Client: Which surface of the target does this minibinder cover?

Consultant: It covers a largely hydrophobic strand surface, an adjacent acidic helix and the C-terminal tail of a diguanylate cyclase from Acidobacteriota. Every structure and binding outcome here is computed, not measured.

Client: The target sequence is: MAARFMSHAQRLQKPLTFMLVDVDRFREVNTRFGHLAGDVVSAEIASLLKRAMRGSDAVIRYGGDEFLVILADASQADAKIVVDRAQGCLRDWNQGGHLKGFEVSLSIGVAEWTKGVTLDEVLDAADREMYASKRAAKLVSREGQPGIRARVKAASTTAPY

The starting binder is: SISLEELLAGGNFTSQEGKDMLRTYLYLRRLGFSKEEREKWSNIKLSEEAKKEIAEEDRKIQEESKSEKEFKKRMKKVVRKIFEEAEQ

Binder L8 sits against target L16, F18, W113 and L119, while R29 touches target L123 and forms salt bridges with D124 and D127. Would L8E with R29Q disrupt binding?

Consultant: Yes, predicted binding is severely disrupted, and no reliable pose emerges. Putting charge in a hydrophobic patch and removing salt bridges could each be responsible.

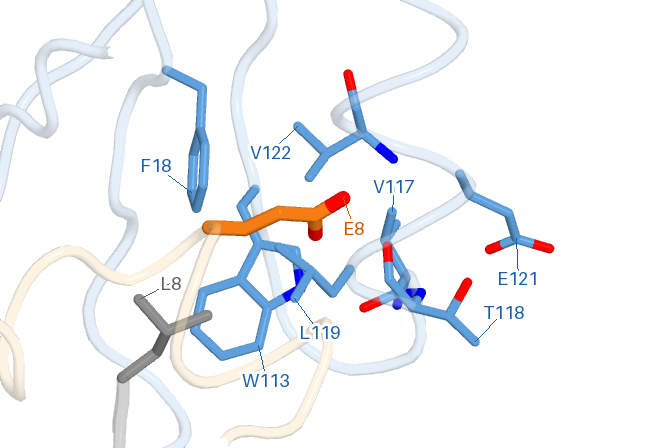
L8E is overlaid on the earlier pose, with the old side chain gray, the new one orange and target residues, including F18, W113 and L119, blue. The close-ups each come from a single predicted structure, whose polar contacts are dashed; the text counts only contacts that most of the models share.

Client: R29L replaces that same arginine, and K35A a lysine grazing target D120. Does the binder become less sticky?

Consultant: Yes, far less sticky in the prediction, with no dependable placement. Leucine is hydrophobic but cannot pair with aspartates, which may explain the loss, though K35A could contribute.

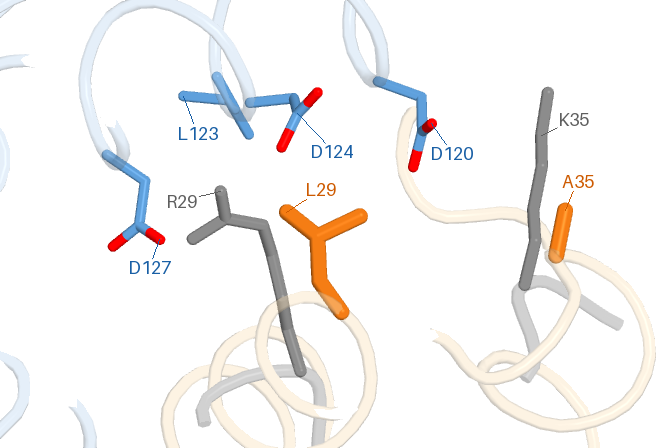
R29L and K35A appear with target D120, L123, D124 and D127.

Client: Binder R38 forms a salt bridge with target D120, and R59 brushes target S156 and T157. Would R38L with R59L give a stronger or weaker binder?

Consultant: Much weaker, as modelled, and the pose is uncertain. Losing the charge pair with D120 is a plausible cause, but neither replacement is tested alone.

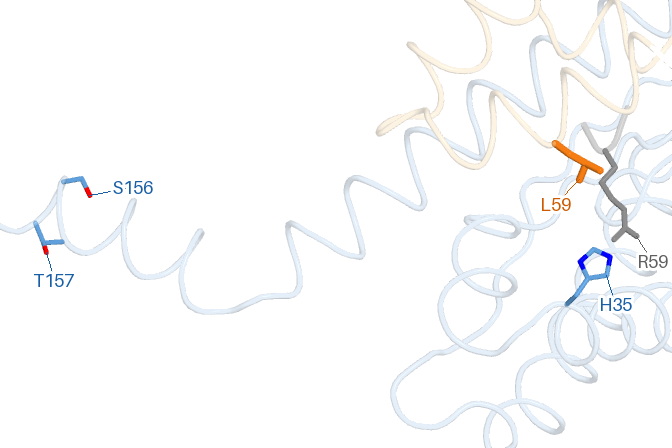
R59L is shown with target H35, S156 and T157.

Client: Binder L4 rests on target L119, and E68 just reaches target K153. After L4I and E68L, does binding go down?

Consultant: No, predicted binding stays about level, so the starting design remains the current lead. I4 still meets L119, suggesting that either branched side chain fits, while the new leucine makes no lasting contact.

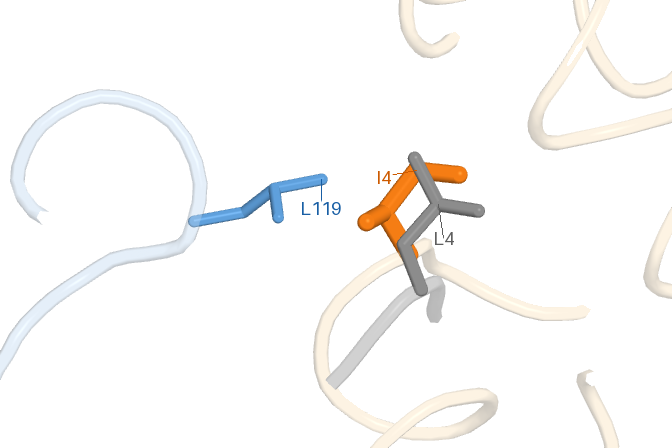
L4I is shown beside target L119.

Client: Binder K35 and A55 lightly touch target D120 and A159, respectively. Would you expect K35Y with A55Q to loosen the hold?

Consultant: No, the expected hold is essentially unchanged. Y35 only skims D120, Q55 has no stable partner, and binder R30 gains packing against target E66. Both replaced positions seem peripheral.

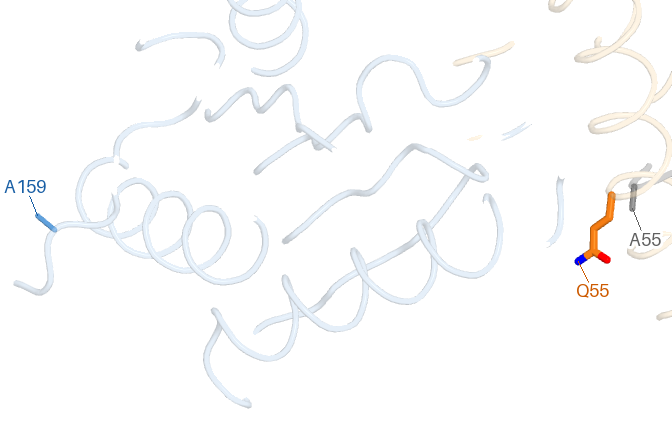
A55Q is drawn with target A159.

Client: R29N replaces the arginine paired with target D124 and D127, and L46Y a loop leucine lying against target Y161. Is this variant predicted to bind more strongly?

Consultant: No, it is predicted to bind far more weakly. Y46 keeps its packing and adds a hydrogen bond to Y161, but N29 disengages. The pose shifts: binder L4 leaves target L119, and L8 trades target F18 and W113 for A2. Every variant lacking R29 fares badly, suggesting its reach and charge matter, although each carries another replacement.

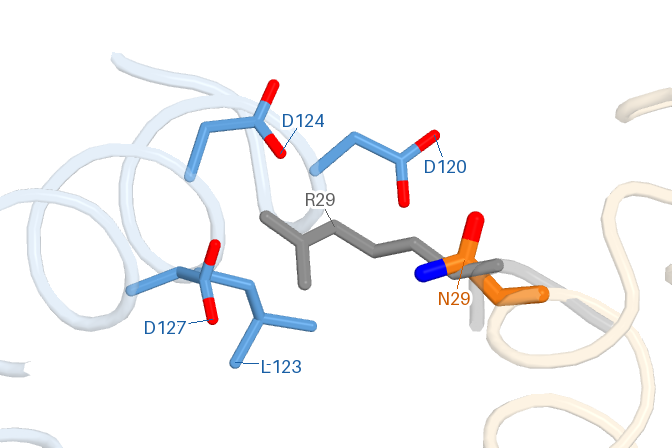
R29N appears with target D120, L123, D124 and D127.

Client: Binder L22 leans on target I60, and I54 on target Y161. Would L22N with I54A disrupt binding?

Consultant: Yes, modelled binding is badly disrupted, and the binder sits differently. N22 hardly reaches I60, and A54 loses steady contact. Both replacements remove hydrophobic bulk that probably helps seat the binder.

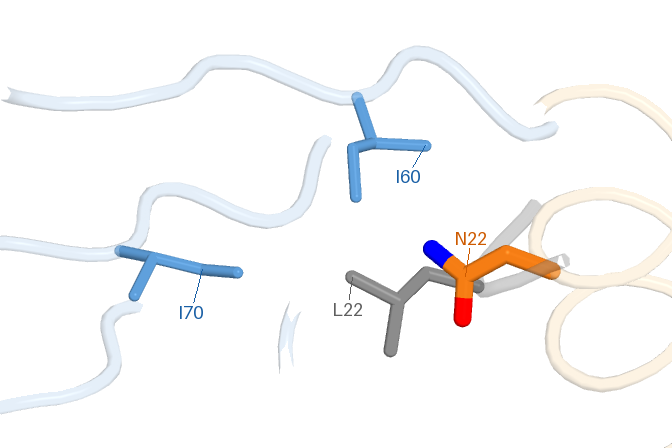
L22N is shown with target I60 and I70.

Client: Binder A9 grazes target L12 and W113, while Q62 rests against target A154. With A9K and Q62V, does the binder become less sticky?

Consultant: No, it is predicted to be about equally sticky. Neither new residue holds a contact, and binder L8 loses target W113, so those interactions look dispensable.

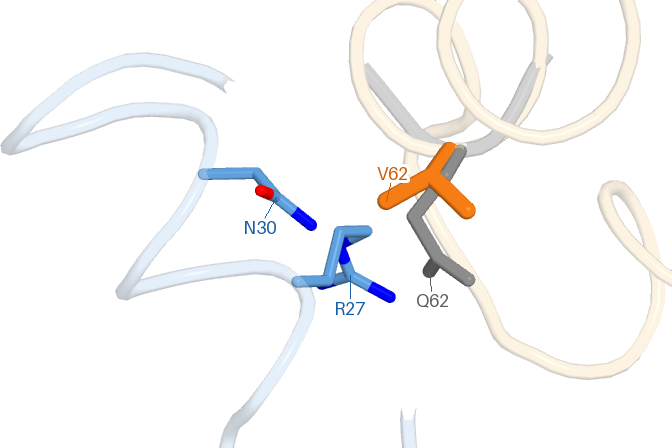
Q62V appears with target R27 and N30, with the old binder overlaid on the new pose.

Client: Binder K19 touches target I60, and L26 nestles among target Y62, L68 and L123. Would you call K19F with L26F stronger or weaker?

Consultant: Much weaker, by prediction. F19 touches target A58 and I60, and F26 keeps the leucine's partners, yet the pose shifts. The contacts alone do not explain the loss; perhaps the rings fit poorly.

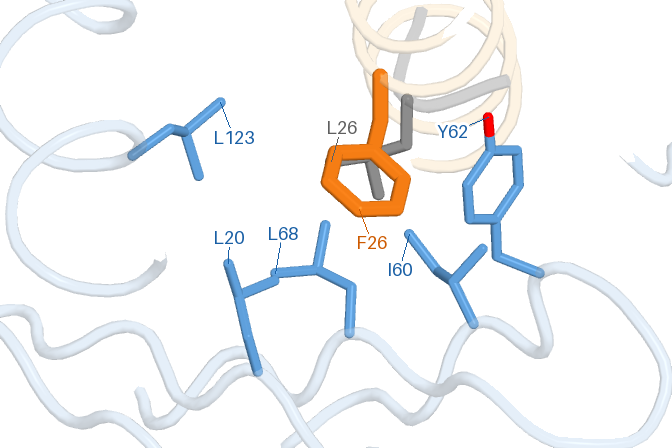
L26F is drawn with target L20, I60, Y62, L68 and L123.

Client: Binder L22 contacts target I60, and K51 lies against target Y161. After L22R and K51R, does binding go down?

Consultant: Yes, computed binding drops sharply, with no trustworthy pose. K51R is conservative, so suspicion falls on placing charge against a hydrophobic surface. That would fit the variant with polar N22, though neither isolates this position.

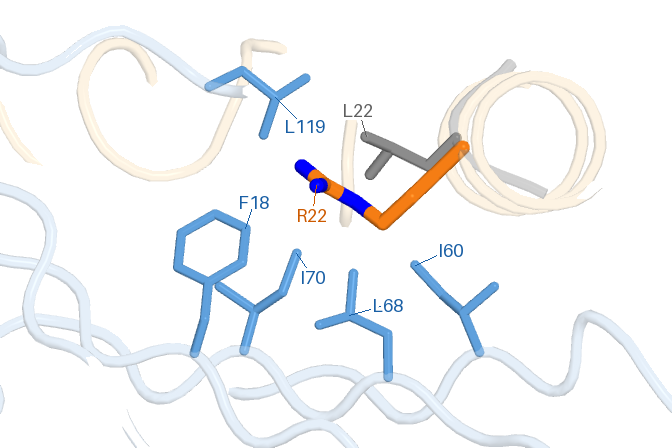
L22R is overlaid on the earlier pose with target F18, I60, L68, I70 and L119.

Client: Binder R23 touches target I60, Y62 and P160 and hydrogen-bonds to the backbone of R61. Binder E68 skims target K153. Would R23Y with E68W loosen the hold?

Consultant: No, the modelled hold is about the same. Y23 lies against target I60, R61 and Y62, while W68 finds no steady partner. The pose shifts, binder T24 and Y27 lose their contacts with the target's tail, and binder R30 meets target Y62. New packing may offset the losses. The starting design is still the current lead.

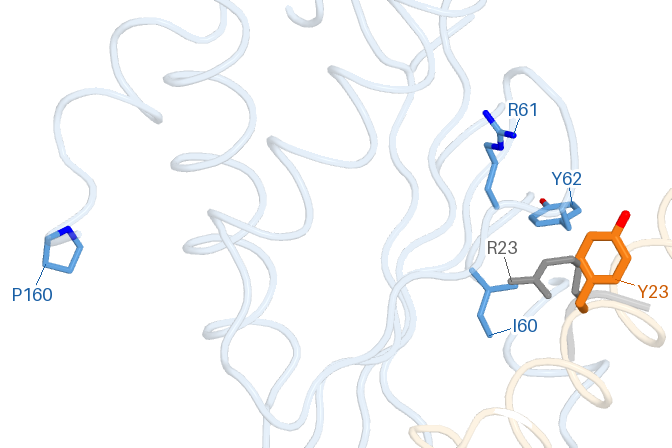
R23Y appears with target I60, R61, Y62 and P160.

Client: Binder R30 forms a salt bridge with target E66, while binder K66 has no regular contact. Is the variant with R30L and K66R predicted to bind more strongly?

Consultant: Yes, it is predicted to bind more strongly and becomes the current lead. L30 packs against target E66, R66 brushes target V152, and binder E5 gains contact with target W113. Packing may substitute for the salt bridge, but neither replacement can take sole credit.

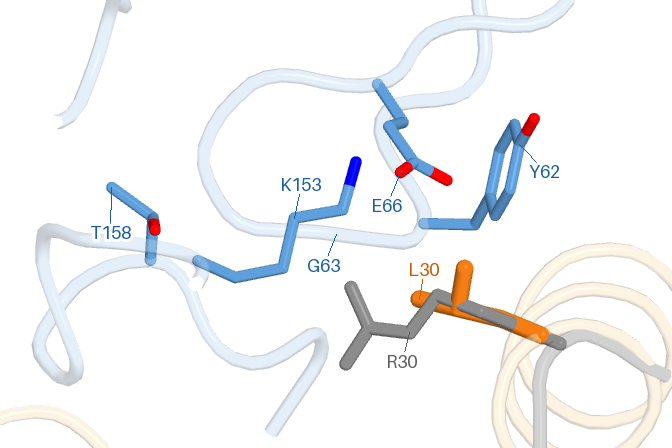
R30L is shown with target Y62, G63, E66, K153 and T158.

Client: In that lead, binder N12 has no stable contact, and E68 grazes target R151, V152 and K153. Would N12L with E68R disrupt binding?

Consultant: No, they enhance predicted binding, and both join the current lead. R68 forms a salt bridge with target E66, and binder L12 just reaches target F5. Binder Y25 gains packing against target D120, while E5 and L8 lose target W113. The new charge pair plausibly helps, since variants with leucine or tryptophan there bring no gain, but N12L may contribute.

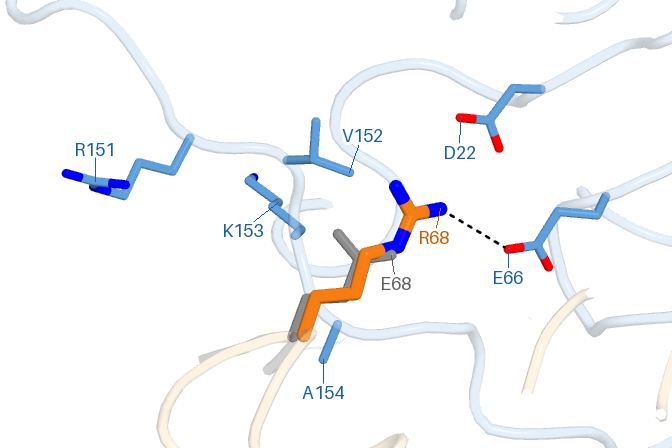
E68R appears with target D22, E66 and R151 through A154.

Client: Binder L30 rests on target E66, and Q62 now brushes target R27, S156 and T157. With L30K and Q62S, does the binder become less sticky?

Consultant: No, it is modelled as about equally sticky, so the current lead stays. K30 keeps the packing and adds a salt bridge with E66, S62 hydrogen-bonds through its backbone to target R27, and binder T14 loses target S56. Positive charge at binder position 30 seems optional.

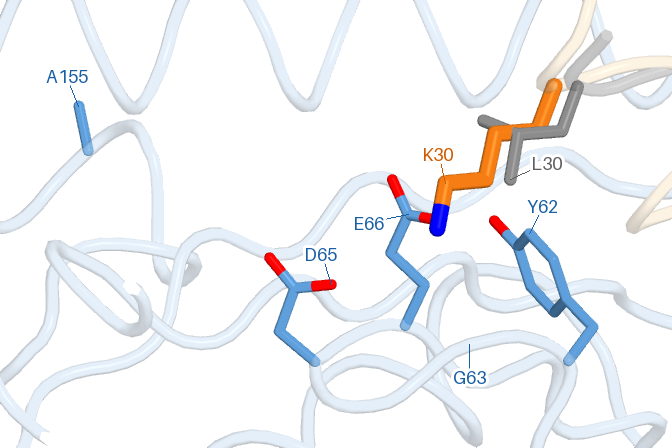
L30K is drawn with target Y62, G63, D65, E66 and A155.

Client: Binder F13 sits in a loop against target L16, A58 and I70, and R68 pairs with target E66. Would F13Q with R68E be stronger or weaker?

Consultant: Weaker, in the prediction. Q13 loses steady contact, and E68 puts a negative charge near target E66. As the pose shifts, binder L30 meets target Y62, E5 loses its hydrogen bond to target L119, and T14 leaves target S56. Lost hydrophobic packing and charge repulsion may both contribute.

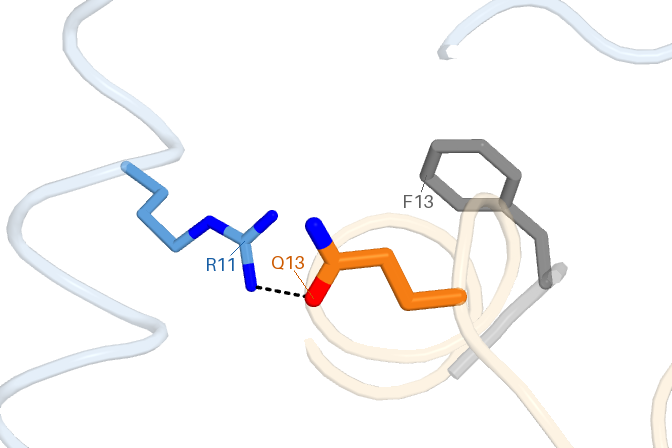
F13Q appears with target R11, with the old binder overlaid on the new pose.

Client: Which design comes out best overall?

Consultant: The predictions favor the one carrying N12L, R30L, K66R and E68R: SISLEELLAGGLFTSQEGKDMLRTYLYLRLLGFSKEEREKWSNIKLSEEAKKEIAEEDRKIQEESRSRKEFKKRMKKVVRKIFEEAEQ

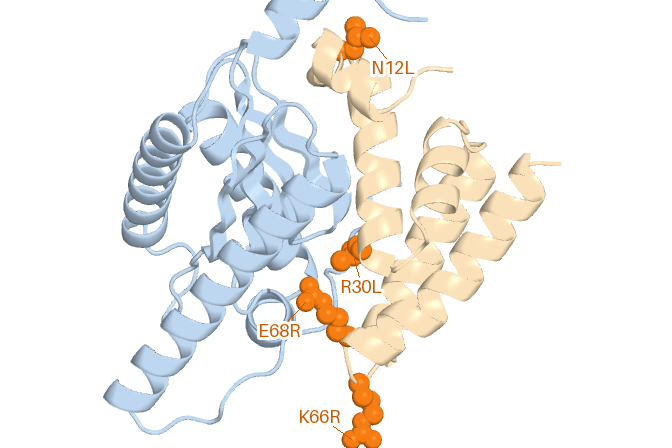
The final complex shows the target in pale blue and the binder in pale orange, with side chains that differ from the start as orange spheres.

Client: What does this target want from a binder?

Consultant: Replacements come in pairs, so individual roles are inferred. The predictions favor hydrophobic binder residues over the strands and neighboring helix: leucine or isoleucine at position 4 against target L119, L8 against F18 and L119, F13 against L16, A58 and I70, L22 against I60, and L26 against Y62, L68 and L123.

Around that core, they favor arginines facing the target's acids: binder R29 with D124 and D127, R38 with D120, and R68 with E66. Binder position 23 tolerates arginine or tyrosine, position 30 leucine or lysine, and positions 9, 55 and 62 look permissive.

They argue against polar or charged residues at binder positions 8, 13 and 22, phenylalanines at 19 and 26 together, removing R29 or R38, and placing an acid beside target E66.